Swaps in a minibinder against a HAD-superfamily hydrolase

The target is a HAD-superfamily subfamily IB hydrolase (TIGR01490) from Myxococcota.

Target sequence: MTTRPEPNAVGAFFDVDHTLLAVNSAVLWVRYQRRIGKMSAAKALRSLTWVVRYRLSLLDLEAMTTKAVRDYAGVPVAEVEAETRAWFEAEIVRWICPEGQARVARHRRDGHVVALLSSGTRFSVEPLAERLGVEHVLCTRLEEQDGVLTGKHVAPACAGPGKVVLAEKFAAEHDIDLSRSYFYTDSFSDLPMLERVGRPQVVSPDPRLLRRARALGWPIERWQAA

Starting binder: DEDDDDDELDAAAKLFAVQQAIAQFLASDGGDDDDDDFDDLIDLMIRFVDEIGEELDDDSFEAFAEKFQDSIDKALESR

Predicted starting complex, target first:
Amino acid sequence: MTTRPEPNAVGAFFDVDHTLLAVNSAVLWVRYQRRIGKMSAAKALRSLTWVVRYRLSLLDLEAMTTKAVRDYAGVPVAEVEAETRAWFEAEIVRWICPEGQARVARHRRDGHVVALLSSGTRFSVEPLAERLGVEHVLCTRLEEQDGVLTGKHVAPACAGPGKVVLAEKFAAEHDIDLSRSYFYTDSFSDLPMLERVGRPQVVSPDPRLLRRARALGWPIERWQAA
Amino acid sequence: DEDDDDDELDAAAKLFAVQQAIAQFLASDGGDDDDDDFDDLIDLMIRFVDEIGEELDDDSFEAFAEKFQDSIDKALESR
Repeated sequence: MTTRPEPNAVGAFFDVDHTLLAVNSAVLWVRYQRRIGKMSAAKALRSLTWVVRYRLSLLDLEAMTTKAVRDYAGVPVAEVEAETRAWFEAEIVRWICPEGQARVARHRRDGHVVALLSSGTRFSVEPLAERLGVEHVLCTRLEEQDGVLTGKHVAPACAGPGKVVLAEKFAAEHDIDLSRSYFYTDSFSDLPMLERVGRPQVVSPDPRLLRRARALGWPIERWQAA
Repeated sequence: DEDDDDDELDAAAKLFAVQQAIAQFLASDGGDDDDDDFDDLIDLMIRFVDEIGEELDDDSFEAFAEKFQDSIDKALESR
């Protein structure tokens, strides 16, 4: 037990896919890559299985992240950054939910520490944070060395229980009281983090989360793109 | 729905439909309607997962999810 005062700040943590965005950004990435001729039908389908597996909430996301990331070894970071920023401006912006954007702004005005808490990588999540005026990003961190991706990630992946680990570390660093903090998400896979915060906020939920939220009396909203 | 056998048959039909749609998508191999076929497949898969999640309790859903994942993997291997 520390002798210093209790944490003073309130946090507001936001998932991205099907929460701040009305879509899954990985699906949009695959569609984009297909449209510009950079992805075969077989690769597109393989990538889609990740989206479906997240929806199923059965994934050992740490093991899957380890396997998926190996294929990126040696890929130049600058190339990924440039391509994903072009993609973000072309494809993602129109899917930002105005209600989510307004909610971020409200938390900032209330003096809360706002962070994105997303299973995506910094390449998609950071452009969104910049657009929304969000200072902090908690996401799955791919290891970078000497301007290239190494094929590894920094554990834990920002998914399921890993979101709790990352949020608790962030809260300690920023003097945040998670029992007074908010977390916005659509996914049953985020149940550990919803249970960790004192003010869980269910947004556009999948059916399993909807059923659980009703049983627990958690607030439910539905956000849409403009 | 109180009849677990009807739910299992419905889930089995959905698994079969997804497997057929995957095979059909892969057989089309980048044709003119490729983007529409991809979107239709994504929508089908997500819709079926959500419908089953709405109808089944968590234990039954997890059993379905394992079969669904296996069906996807099997369809990808048959290529």

Every structure and every effect on binding here is computed, not measured.

1. The F38A/A65M variant is predicted to bind the target far worse than the starting design. In the starting binder, F38 on helix 2 rests against target V30 and A44, and A65 on helix 3 against target L56. The candidate has no reliable pose, so its contacts are unknown. Removing the ring may leave a cavity, or methionine may crowd a tight spot. The starting design remains the running best.

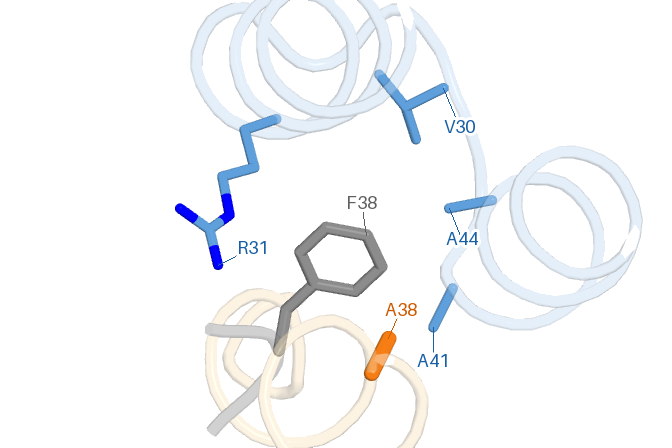
F38A near target V30, R31, A41 and A44, with the old side chain gray, the new one orange and target residues blue. Only one of the repeated predictions is pictured each time, with dashes for its possible hydrogen bonds; the description keeps to bonds found in a majority of the models.

2. The thing to know about I46F/E62W is that it leaves the predicted interaction about where it was. On helix 2, the ring at 46 keeps isoleucine's contact with target R55 and adds V51 and V52. On helix 3, position 62 trades a salt bridge with target R208 for packing against L59. Extra hydrophobic contact may offset the lost charge pair. Neither swap is kept.

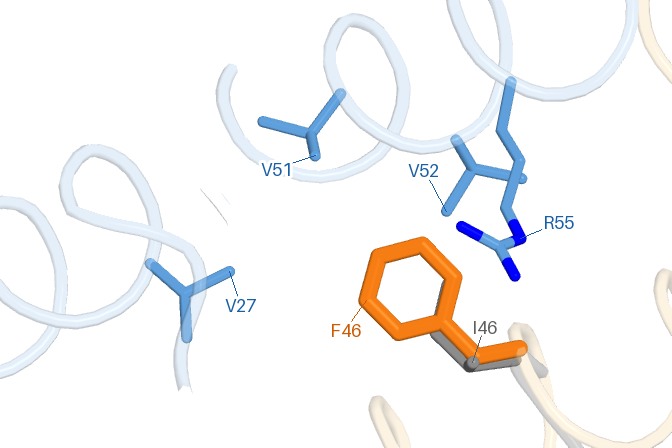
I46F with target V27, V51, V52 and R55.

3. In this model, L26I/D34Q appears to leave the binder no better or worse at binding. Binder L26, on helix 1, contacts target A42 and L45, while isoleucine reaches only L45. On helix 2, glutamine lies against target R34, which D34 only grazes. These small changes may cancel or simply matter little. The running best stands.

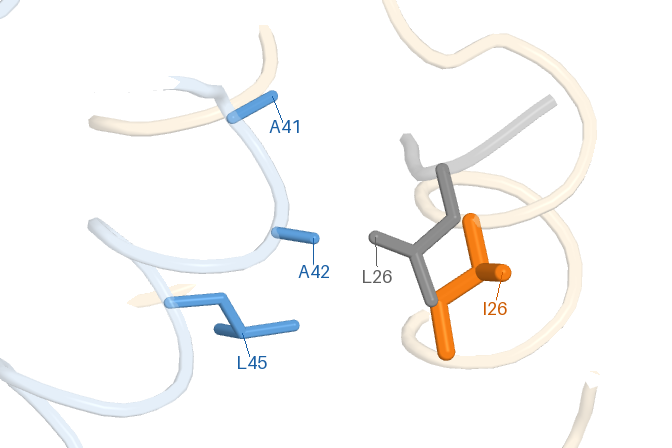
L26I with target A41, A42 and L45.

4. The D50E/A65G/E66M variant is expected to bind about as well as the running best. On helix 2, E50 preserves the salt bridge with target R55 but loses aspartate's contact with P207. On helix 3, G65 only brushes target L56, and position 66 stays marginal to target L58. Binder I42 replaces D39 in packing against target R31, and binder I46 and V49 slip off R55. The retained charge pair may help absorb these shifts. Nothing carries forward.

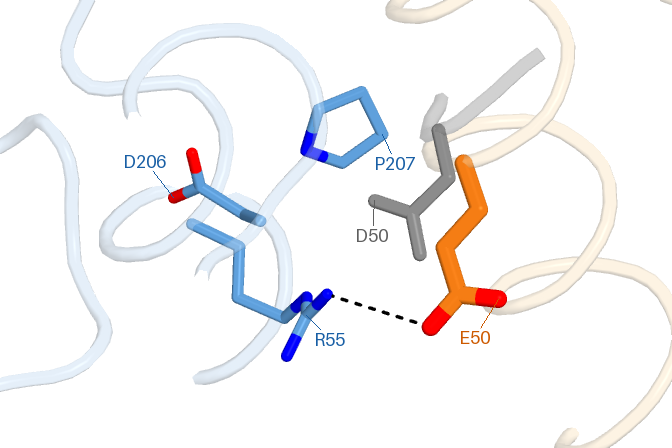
D50E with target R55, D206 and P207.

5. E66N/R79G leaves the predicted interaction essentially alone. Binder position 66 skims target L58 with either side chain. The terminal R79 has no stable contact, and glycine there only grazes target R46. Binder D29 picks up target A41. Both swapped positions lie at the fringe, which probably explains the tolerance. The starting design stays.

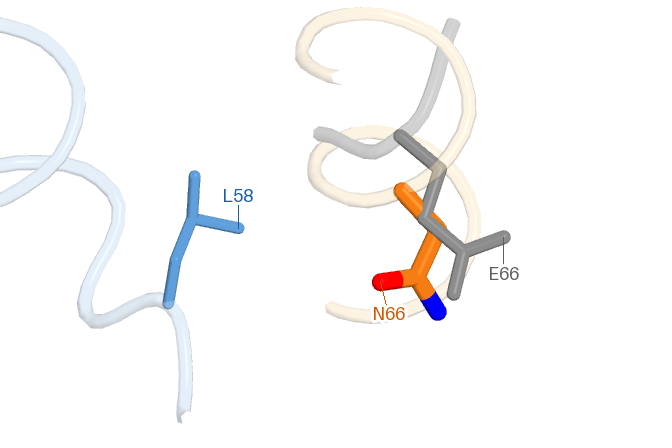
E66N beside target L58.

6. In this model, D58Y/F68Q appears to leave the binder far worse at binding. Both positions are on helix 3, where D58 forms salt bridges with target R208, R211 and R212, and F68 covers target V52 and L56. The candidate yields no dependable pose. Tyrosine removes a charge facing an arginine cluster, and glutamine puts a polar group on a hydrophobic patch. Either could be responsible, and both are dropped.

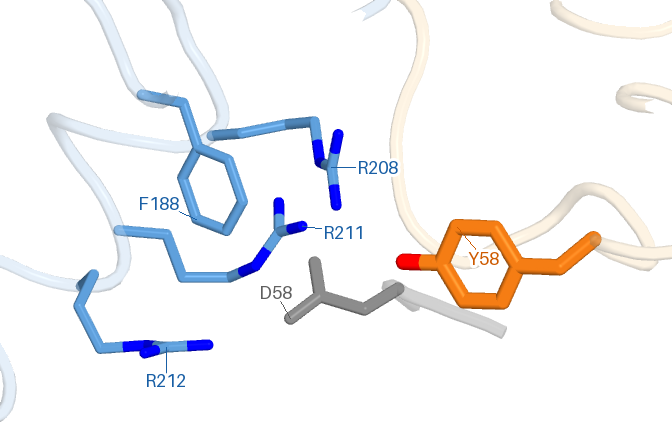
D58Y, with the variant laid onto the earlier design's pose, near target F188, R208, R211 and R212.

7. The E54A/I72M variant is predicted to bind the target better. Binder I72, on helix 3, touches only target T49, whereas the longer, flexible methionine spans T49, V52 and R53. Near the end of helix 2, alanine reduces E54's packing against target P207 to light contact with P207 and R211. Binder I46 also gains target V52. Fuller coverage of V52 is a plausible cause, though the swaps are not separated. This candidate becomes the running best.

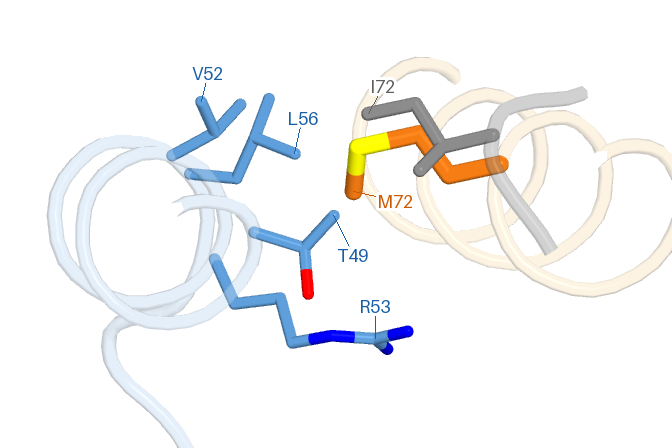
I72M with target T49, V52, R53 and L56.

8. The thing to know about L41V/F64L/M72I is that it weakens the predicted interaction. Back at isoleucine, binder position 72 loses target V52 and R53, and binder I46 loses V52 too. On helix 2, the shorter V41 scarcely reaches target L45, which L41 contacts well. On helix 3, L64 gives up phenylalanine's faint contact with target L56. All three swaps thin the packing, so the loss cannot be assigned to one. The running best keeps M72.

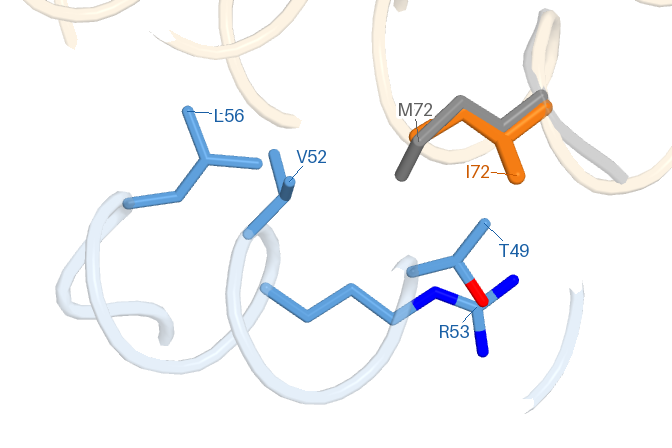
M72I with target T49, V52, R53 and L56.

9. In this model, F61L/F68L appears to make little difference to binding. Both helix 3 leucines cover less than the rings do: position 61 keeps target L56 but loses R208, and 68 keeps target V52 but loses L56. Elsewhere, binder F25 and D29 engage target R34, binder L41 moves from target L45 to L48, and binder F38 and I46 lose target L45 and V52, respectively. Neither ring seems essential when a hydrophobic residue replaces it. The pair is not adopted.

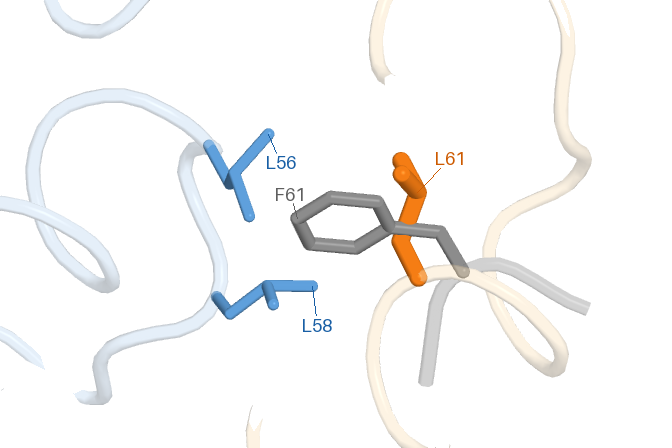
F61L near target L56 and L58, with the old binder laid onto the new pose.

10. The A65G/F68L variant is computed to bind better. Locally, contact shrinks: binder G65 only brushes target L56 and L58, and L68 holds target V52 without L56. Farther away, binder F25 gains target R34, I42 gains target V27, and D29 hydrogen-bonds to the target A41 backbone, while binder F25, F38 and L41 leave target L45. Less bulk on helix 3 may let the binder settle differently. Each swap has appeared in a neutral candidate, so context seems to matter. Both join the running best.

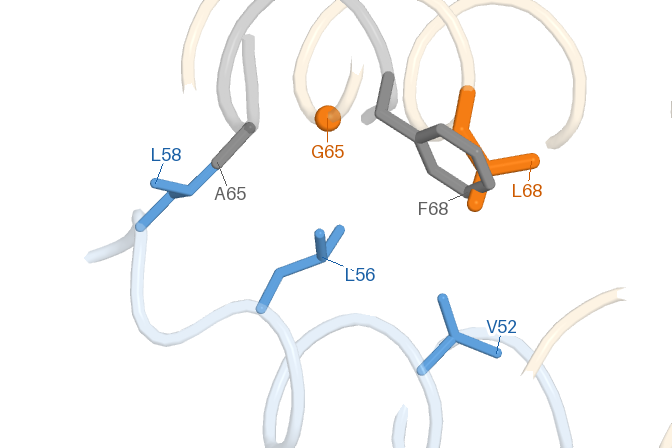
F68L and A65G with target V52, L56 and L58.

11. D29E/V49I/E55F weakens the predicted interaction. In the loop after helix 1, E29 still touches target A41 but lacks aspartate's hydrogen bond to its backbone. On helix 2, I49 contacts target R55 and L56 just as valine does, and F55 grazes target R211 where glutamate has no lasting contact. Binder D58 gains a salt bridge with target R212. The lost hydrogen bond or a largely exposed ring could be the cost. The candidate is set aside.

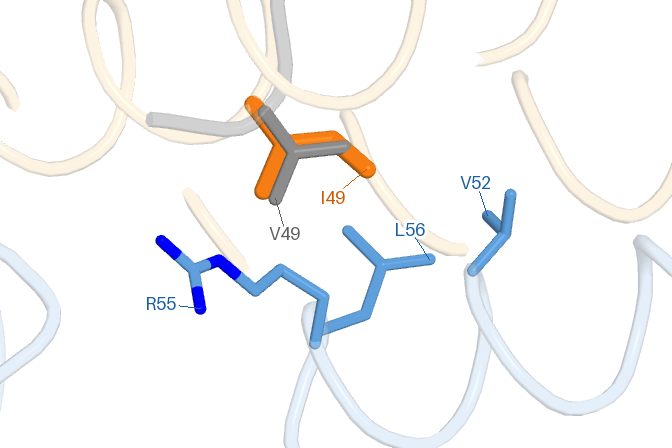
V49I with target V52, R55 and L56.

12. In this model, I46F/D73E appears to leave binding about the same. Binder F46 shifts from isoleucine's partner, target R55, to V27 and V51. On helix 3, E73 keeps the salt bridge with target R53. Binder D58 gains one with target R211, but binder M45 and L68 both lose target V52. The ring's new packing may be paid for next door. The running best is unchanged.

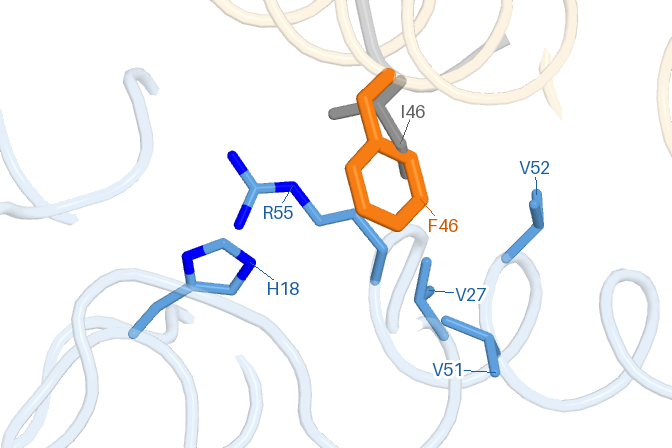
I46F with target H18, V27, V51, V52 and R55.

13. The D29E/D73E variant is predicted to bind worse. Both longer acids keep their contacts: binder E29 with target A41, backbone hydrogen bond included, and E73 with target R53. Binder L68 loses target V52, but that also happens in neutral candidate 12. The contacts do not explain the decline, and a lost hydrogen bond cannot be a general account of E29. Both aspartates stay.

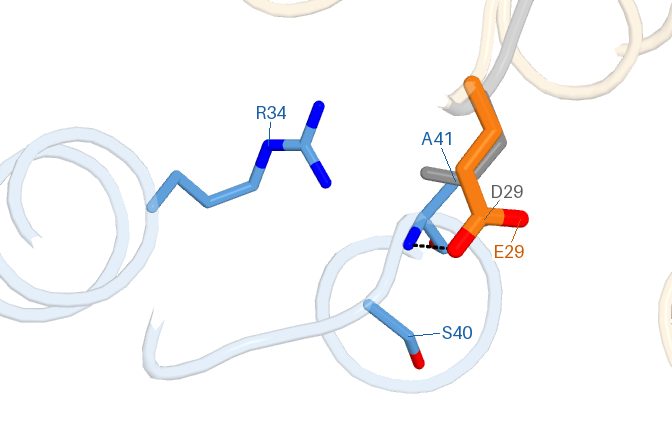
D29E with target R34, S40 and A41.

14. The thing to know about D29E/E55F is that it lowers predicted binding. Binder E29 touches target A41 without the hydrogen bond, and F55 again only skims target R211. Binder F25 and F38 lose target R34, and L68 loses target V52. New links from the binder L56 backbone to target R211 and from binder D58 to target R212 apparently do not compensate. This is candidate 11 without V49I, so that swap is not needed for a decline. Neither change is retained.

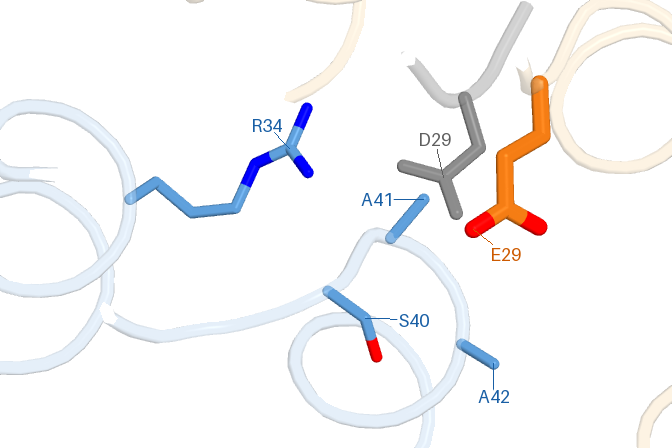
D29E with target R34, S40, A41 and A42.

15. In this model, D29N/F61W appears to make the binder far worse at binding. The uncharged N29 hydrogen-bonds to target R34 instead of the A41 backbone. Binder W61 keeps target L56 and R208 and bonds to the L56 backbone, but loses L58. Binder F25 and L41 return to target L45, while binder A54, L68 and Q69 lose target P207, V52 and L56, respectively. The larger ring may unseat the helices, or the lost charge may matter. The running best holds.

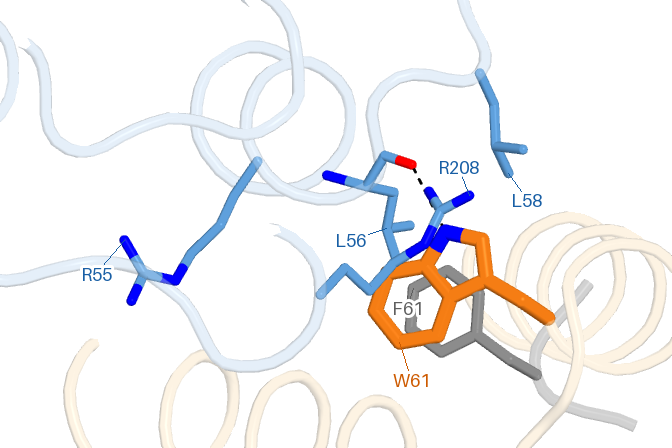
F61W with target R55, L56, L58 and R208.

16. The D35M/I46F/E62A variant is predicted to bind better. On helix 2, D35 only grazes the target, whereas methionine lies along target R31, R34 and R35, whose long stems offer a nonpolar surface. Binder F46 exchanges target R55 for V27, V51 and V52, and A62 largely withdraws from target L58. Binder D29 loses its hydrogen bond to target A41, and V49 leaves target R55. Since I46F also occurs in two neutral candidates, M35 or the combination may supply the gain. All three swaps enter the running best.

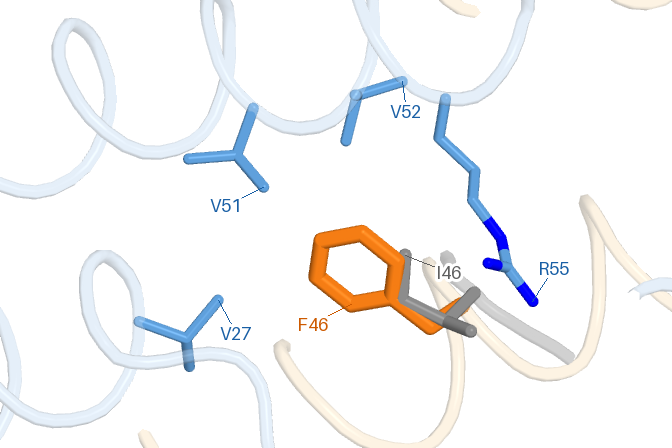
I46F with target V27, V51, V52 and R55.

17. D29E/D32E/D73E weakens the computed interaction. In the binder's loop, D29 now has no stable contact, yet E29 packs against target A41 and hydrogen-bonds to its backbone. Position 32 stays unengaged, and E73 preserves the salt bridge with target R53. Binder I22 gains target L45, while binder F25, F61 and L68 lose target R34, L58 and V52, respectively. Packing lost elsewhere may outweigh the new bond, though the cause is unclear. The swaps are discarded.

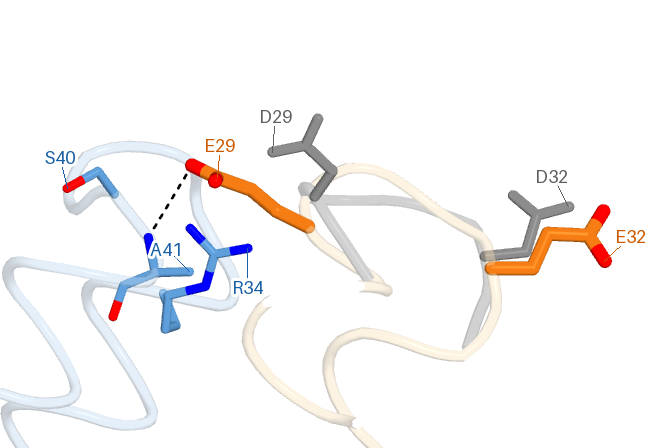
D29E and D32E near target R34, S40 and A41.

The best design overall is candidate 16, carrying D35M, I46F, E54A, E62A, A65G, F68L and I72M. It has a confidently modelled interface and is predicted to bind far better than the starting design.

Final binder: DEDDDDDELDAAAKLFAVQQAIAQFLASDGGDDDMDDFDDLIDLMFRFVDEIGAELDDDSFAAFGEKLQDSMDKALESR

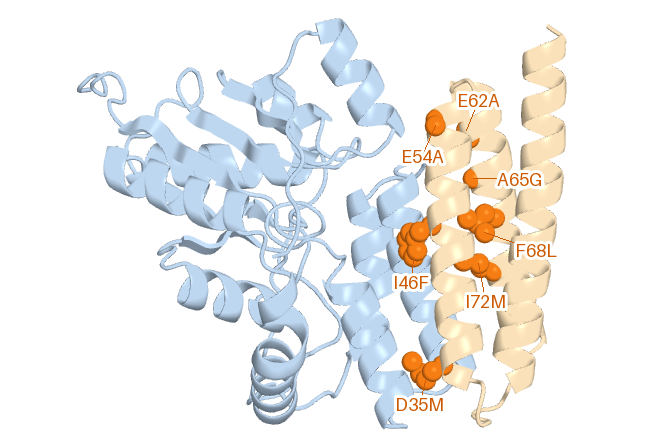
The whole final complex, with the target pale blue, the binder pale orange and side chains that differ from the start as orange spheres.

The predictions favor hydrophobic coverage of the target's helical face. Binder F25 and L26 cover the area around target A41, F38 sits among target V30, A44 and L48, and L76 covers target L45. Binder I42, M45, F46, L68 and M72 spread over target V27, L48, T49, V51 and V52, while V49 and F61 meet target L56. Improvements come with methionines at binder 35 and 72 and smaller residues at 65 and 68, always in combination with another swap.

Around this patch, the predictions favor acids facing arginines: binder D34 with target R34, D39 with R31, D50 with R55 and D73 with R53. The binder backbone at 53 and 54 holds target R211. Binder D58 is worth preserving, although its salt bridges come and go.

The swaps to avoid are those in the largest predicted losses, F38A/A65M, D58Y/F68Q and D29N/F61W, with the blame within each pair unresolved. Every candidate that replaces binder D29 also fares worse, even when its contacts survive, so the predictions favor leaving that aspartate in place.